Researcher: A phenylalanine in a loop, beside strands rich in arginine, marks this site on a sugar metabolism cluster protein from Halobacteria.

The target sequence is: MAVTKTLPKGWQLRHKQQYRDSFIERDYTRIAYSDGDRTIYINDIQKPNSFEGWRFLVRVQGTDNRQLGITEDLSEAETIAREYMRE

The starting minibinder is: MSLAELQYLLWKTYMENPQEFAKLAKKILEDFIEEYKNSSPSLVDKIKTAVKKADEVSKKGKTKEEFLNAYSLVFDAVDSVEDYEIEKANQ

In silico complex, binder last:
């Protein structure tokens, strides 16, 4: 399901980026969604040469500040963000 | 240090030792104050606010809630720096 193409009312994609990061030696993905008062970040945190758990840290900032989840897959991280937006 | 590397380091340090996280965050964000001093007043204010909180909890922090507040402000600052860099690069 293309969760990122259908955002709940009030939410918009601020930016989505990919770039080569020398530390993780692969494409780095960072996504930010905002409703004007809160911003949800999905940040790539996998260290290079390690499979020590999850890759994507999902956090919200603004009028709510907390970790929403850590996931292995970007699609899973997007689902977490979308579920938060519907609360 | 790249911003991806910074995010990983700060997150991992917080999970392992919030006291060390506060010390590390303060050191890194103090350098950001100088680096981003000419960017925008709002970005600089976020960085300074995070530095102040990180410094405060590194010296006097006792509770999980105090360190969580520092964590939130630090990541607000770091994510705002990343936003600024993305916007600058997309000129």
């Amino acid at each position: 399901m293309a969760v990122t193409k259908t955002l709940p009312k009030g939410w918009q994609l601020r930016h989505k980026q990919q770039y080569r990061d020398s530390f993780i030696e692969r494409d780095y993905t960072r996504i930010a969604y905002s409703d004007g008062d809160r911003t949800i970040y999905i940040n790539d945190i996998q260290k290079p040469n390690s499979f020590e758990g999850w890759r994507f840290l999902v956090r919200v900032q603004g009028t709510d500040n907390r970790q929403l989840g850590i996931t292995e897959d970007l699609s899973e991280a997007e689902t977490i963000a979308r579920e938060y937006m519907r609360e | 240090m790249s911003l991806a590397e910074l995010q990983y380091l700060l997150w991992k340090t917080y999970m392992e030792n919030p006291q060390e996280f506060a010390k590390l965050a303060k050191k890194i964000l103090e350098d950001f104050i100088e680096e981003y001093k000419n960017s925008s007043p709002s970005l600089v204010d976020k960085i300074k606010t995070a530095v102040k909180k990180a410094d405060e909890v590194s010296k006097k922090g006792k509770t999980k809630e105090e360190f969580l507040n520092a964590y939130s402000l630090v990541f607000d600052a770091v994510d705002s720096v990343e936003d600024y860099e993305i916007e600058k690069a997309n000129q």

How do they meet?

Modeller: Binder helix 1 faces that loop and nearby residues, while helix 4 lies against the strands. Helix 1 mostly packs side chain against side chain, whereas helix 4 offers Asp79, Glu82 and Asp83 to the target's arginines, forming salt bridges between opposite charges. Every structure and every shift in binding here is computed, not measured.

Researcher: With the start as the incumbent, the design to beat, is there any binding penalty from A4L?

Modeller: Yes, a predicted penalty. Ala4 in helix 1 rests against the target's Asp21 and Tyr28. With leucine the binder cannot be placed reliably, so crowding by the larger side chain is only a plausible explanation.

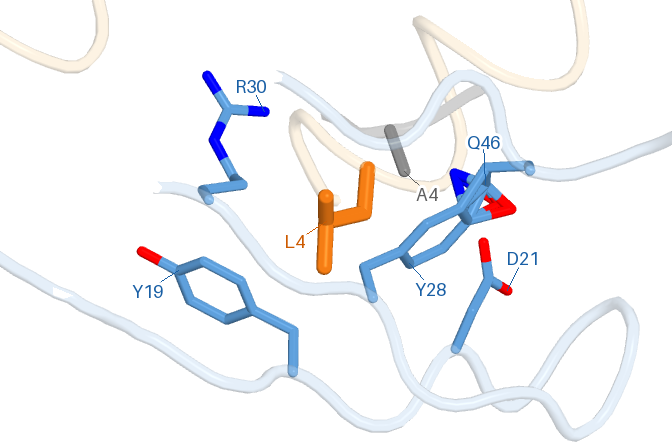
A4L, with the old side chain gray, the new one orange, and target residues including Asp21 and Tyr28 blue. Throughout, dashed lines are the polar contacts of just the one model drawn; the text goes by what most predictions agree on, which may be fewer bonds.

Researcher: Does E5R improve, impair or maintain binding?

Modeller: It is predicted to impair it. Glu5 in helix 1 lies against the target's loop residue Phe23. The arginine variant yields no trustworthy complex, so its contacts cannot tell us why.

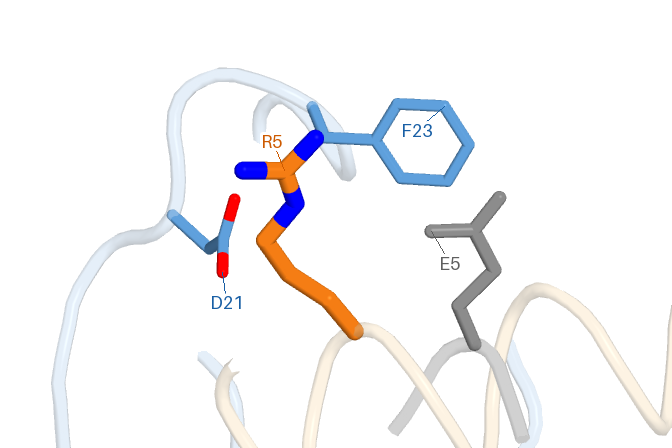
E5R beside target Asp21 and Phe23.

Researcher: Would you expect W11A to loosen the binder's hold?

Modeller: Yes, the modelled hold loosens. Trp11 in helix 1 meets target Ile45. The variant's placement is uncertain, but a methyl group probably cannot replace the ring's broad nonpolar surface.

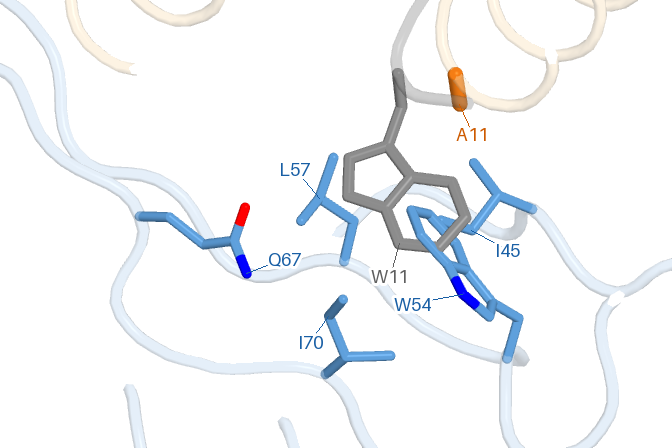
W11A with target Ile45, Trp54, Leu57 and Ile70.

Researcher: Does Y8E retain, exceed or fall short of the incumbent's binding?

Modeller: It is predicted to fall short, leaving the start in place. Tyr8 in helix 1 touches target Phe23 and Lys47. No dependable arrangement emerges with glutamate, which may be a poor substitute for aromatic packing.

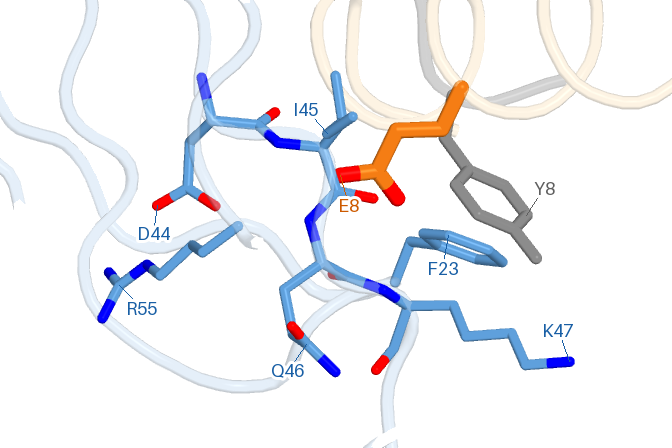
Y8E laid onto the earlier design's pose, near target Phe23, Ile45 and Lys47.

Researcher: Any penalty from E5F+S80D?

Modeller: None; it brings a large predicted bonus and becomes the incumbent. Where binder Glu5 met only target Phe23, Phe5 also reaches Ile24 and Pro48, a nonpolar patch suited to a ring. In helix 4, Ser80 grazed target Tyr41, and Asp80 merely brushes Gln61. Binder Asp76 trades its hydrogen bond to target Gln61 for a salt bridge with Arg59. The new packing may matter, but this round cannot separate the two changes.

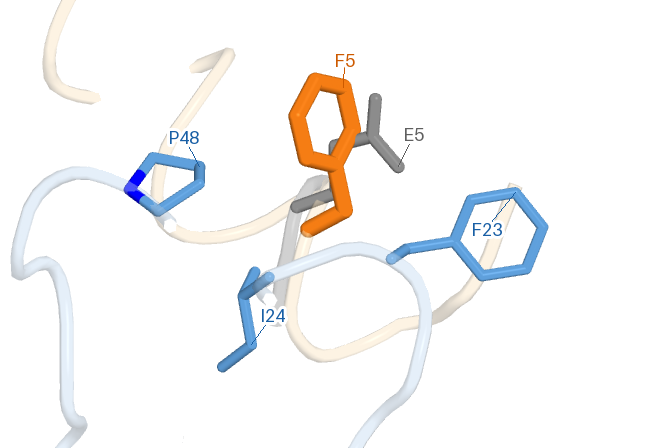
E5F among target Phe23, Ile24 and Pro48.

Researcher: What is your estimate for F5L: improved, impaired or maintained binding?

Modeller: Binding is expected to be maintained, so Phe5 stays. Leucine keeps contact with target Phe23 and Ile24 while losing Pro48. That suggests a sizeable nonpolar side chain suffices here, aromatic or not.

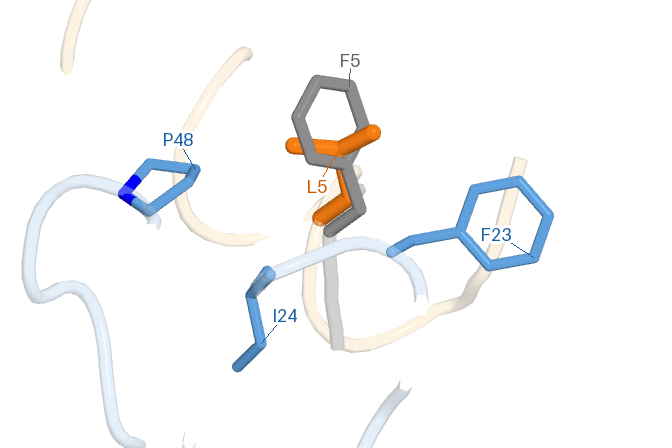
F5L with target Phe23, Ile24 and Pro48.

Researcher: Should I expect I86L to loosen the hold?

Modeller: No, the predicted hold tightens, and Leu86 is carried forward. At this helix 4 position, both side chains rest on the target's strand residues His15 and Gln17. Far away, binder Met1 gains contact with target Phe23. The local contacts don't explain the gain, though leucine's greater preference for helices might contribute.

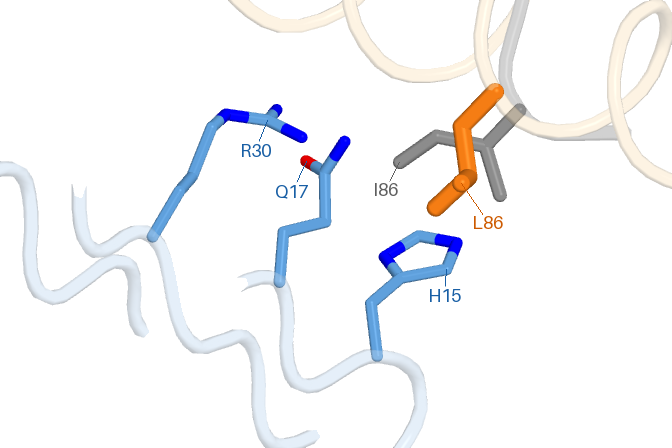
I86L beside target His15 and Gln17.

Researcher: Does E82R match, exceed or fall short of that incumbent?

Modeller: It falls far short in predicted binding. Glu82 in helix 4 forms a hydrogen bond to target Tyr28 and a salt bridge with Arg30. Arginine would replace that attraction with like charges, a possible cost in this design, but the variant has no reliable placement to confirm it.

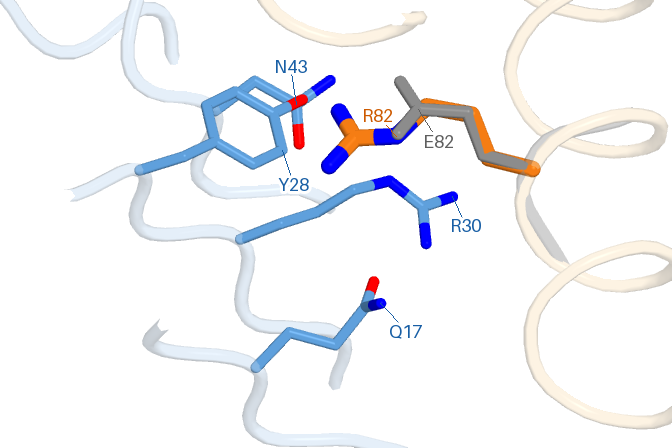
E82R laid onto the earlier design's pose, near target Tyr28 and Arg30.

Researcher: Does S72N carry a binding penalty?

Modeller: No, a computed bonus, and it joins the incumbent. Ser72 in helix 4 only skims target Arg59 and Asn65. Asn72 makes hydrogen bonds with Arg59, including through backbone, probably because its amide reaches farther. The gain comes even though binder Asp79 loses its salt bridge to that arginine.

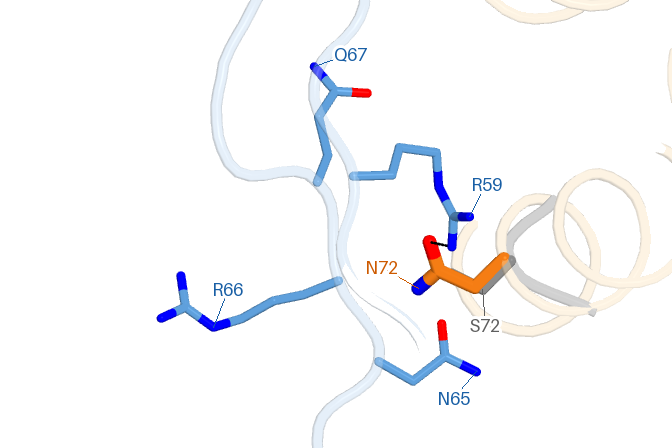
S72N beside target Arg59 and Asn65.

Researcher: Would W11L improve, impair or maintain binding?

Modeller: It is expected to impair it. In the incumbent, Trp11 spans target Ile45, Trp54, Leu57 and Ile70, whereas leucine keeps only Trp54 and Ile70. Binder Tyr8, Lys12 and Met15 gain contact with Trp54 without making up the difference. Taken with the alanine result, this suggests the patch needs a large side chain.

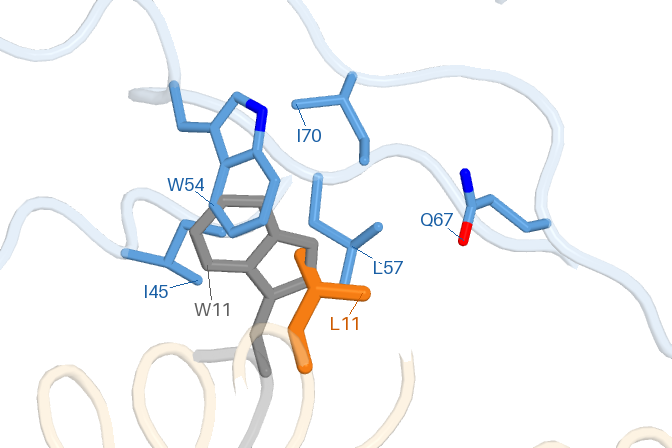
W11L among target Ile45, Trp54, Leu57 and Ile70.

Researcher: Would you expect a looser hold from D79T+L86N?

Modeller: Yes, much looser in the prediction. Asp79 in helix 4 has a salt bridge and backbone hydrogen bond with target Arg30, plus a hydrogen bond to Asn43. Neutral threonine retains only the packing against target Tyr41. Binder Asn86 adds a hydrogen bond to target Gln17 but loses leucine's contact with His15. Either change could be responsible.

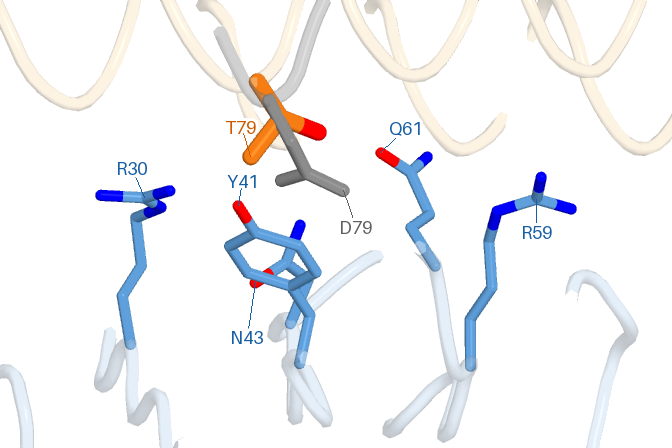
D79T with target Arg30, Tyr41 and Asn43.

Researcher: Does N72E+L86M equal, surpass or trail the incumbent?

Modeller: Its modelled binding trails. Binder Glu72 lies against target Asn65 and Arg66, giving up asparagine's hydrogen bonds to Arg59, which pairs with binder Asp79 again. Met86, like leucine, touches target His15 and Gln17. The lost hydrogen bonds are a plausible cause, though neither change is isolated.

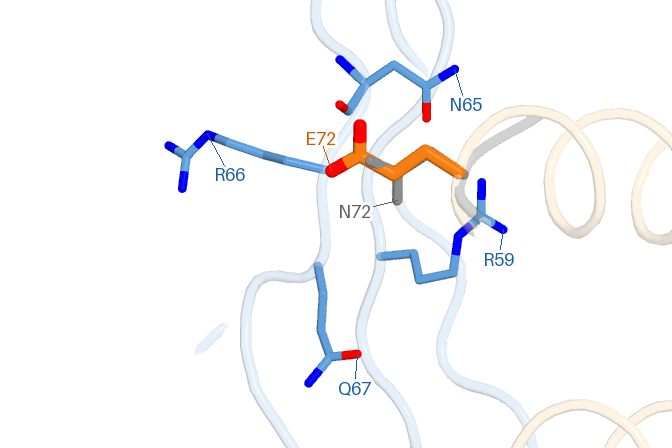
N72E near target Arg59, Asn65 and Arg66.

Researcher: Is there a binding cost to E82L?

Modeller: Yes, a large predicted one. Leucine still leans on target Arg30, but it cannot form glutamate's salt bridge there or its hydrogen bond to Tyr28. Helix 1 also loses contacts, including that of Phe5 with target Phe23. Nonpolar packing alone seems a poor replacement here.

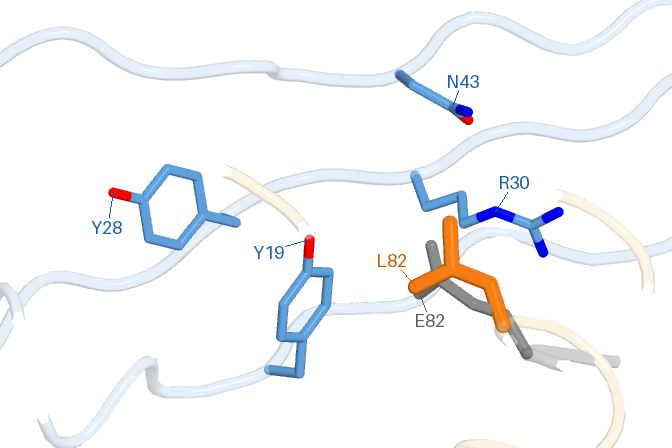
E82L beside target Tyr28 and Arg30.

Researcher: Estimate whether L3V+F75K improves, impairs or maintains binding.

Modeller: It is predicted to impair it severely. Leu3 in helix 1 hardly reaches target Tyr28, while Phe75 in helix 4 lies across target Leu57 and Arg59. Lysine would remove that ring and bring a positive charge near the arginine, which makes F75K a natural suspect. However, the changes come together and the variant cannot be positioned with confidence, so the cause remains open.

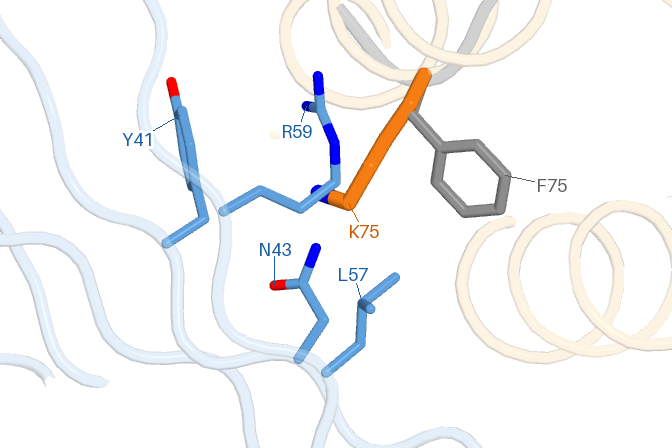
F75K laid onto the earlier design's pose, near target Leu57 and Arg59.

Researcher: Would you expect D76A+E82R to loosen the binder's hold?

Modeller: No, the modelled hold is about the same, and the incumbent stays. In helix 4, Ala76 keeps contact with target Gln61 but drops aspartate's salt bridge to Arg59 and hydrogen bond to Asn65. Binder Arg82 sits against target Arg30, with like charges replacing the salt bridge. Binder Asn72 and Phe75 gain backbone hydrogen bonds to target Asn65 and Arg59 respectively, while Asn72 loses its own to Arg59. These contacts don't explain why the pair is tolerated when E82R alone fares so badly on an earlier incumbent.

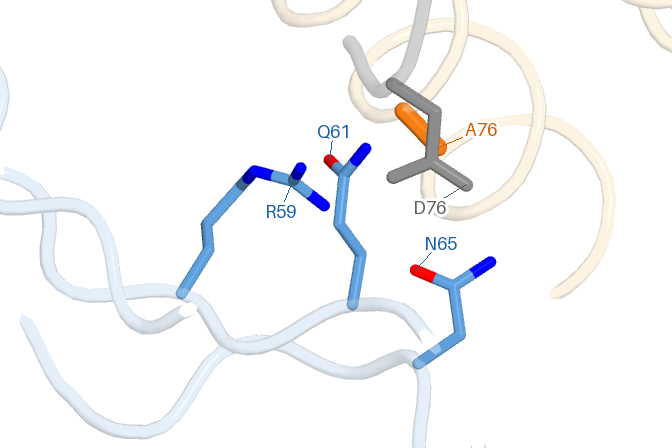
D76A with target Arg59, Gln61 and Asn65.

Researcher: Does the Y8D variant retain, exceed or fall short of the incumbent's binding?

Modeller: Its computed binding falls far short. In the incumbent, Tyr8 lies along target Ile45, Gln46, Lys47 and Pro48. With aspartate the binder shifts, and Asp8 instead touches target Ile24 and forms a salt bridge with Arg26. Binder Phe5 loses target Pro48, and binder Gln7 loses its hydrogen bond to target Asn43. Since glutamate also does poorly here, an acid seems unable to stand in for the ring, even when it finds a charged partner.

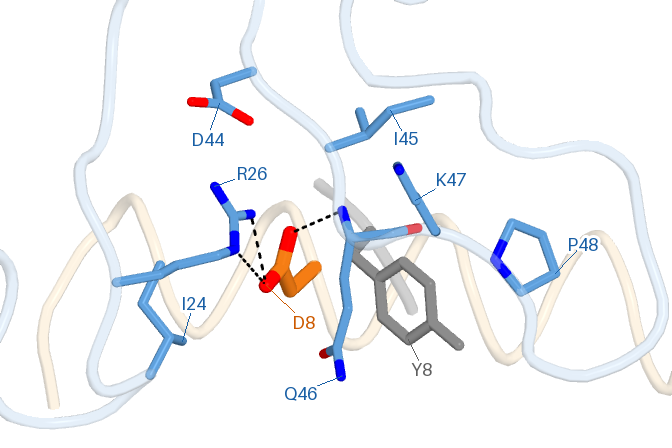
Y8D with target Ile24, Arg26, Ile45, Lys47 and Pro48.

Researcher: Which design is best overall?

Modeller: The one carrying E5F+S72N+S80D+I86L, which is predicted to bind far better than the start and has a confidently modelled interface.

Its sequence is: MSLAFLQYLLWKTYMENPQEFAKLAKKILEDFIEEYKNSSPSLVDKIKTAVKKADEVSKKGKTKEEFLNAYNLVFDAVDDVEDYELEKANQ

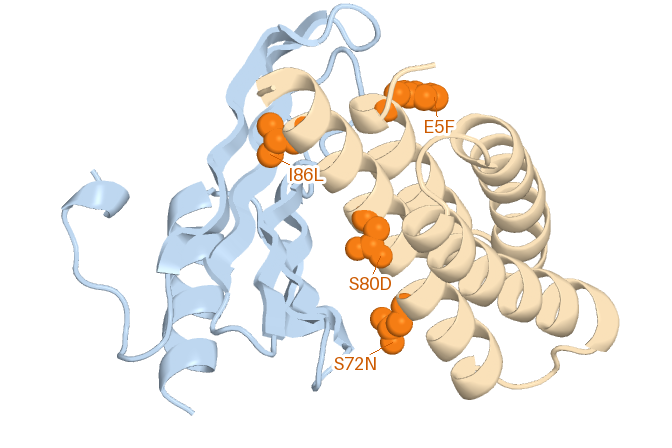
The whole final complex, with the target pale blue, the binder pale orange, and side chains that differ from the start as orange spheres.

Researcher: What does this target want from a binder?

Modeller: On binder helix 1, the predictions favor fitted, mostly nonpolar packing. That means a small alanine at position 4, phenylalanine or leucine at 5 against target Phe23 and Ile24, and tyrosine at 8 along the target loop from Ile45 to Pro48. Tryptophan at 11 covers the patch around target Trp54.

On helix 4, they favor polar partners for the target's arginines: asparagine at 72 for Arg59, and acids at 79 and 82 for Arg30. Binder Asp83 also pairs with target Arg14 and Arg30, though no round varies it. Binder Phe75 and Leu86 supply packing, with leucine preferred over isoleucine at 86. The evidence for positions 75 and 79 comes only from paired changes, so it is less firm.

The predictions argue against extra bulk at binder position 4, arginine at 5, an acid at 8 and a smaller side chain at 11. They also disfavor replacing Glu82 alone with leucine or arginine, although arginine is tolerated alongside D76A.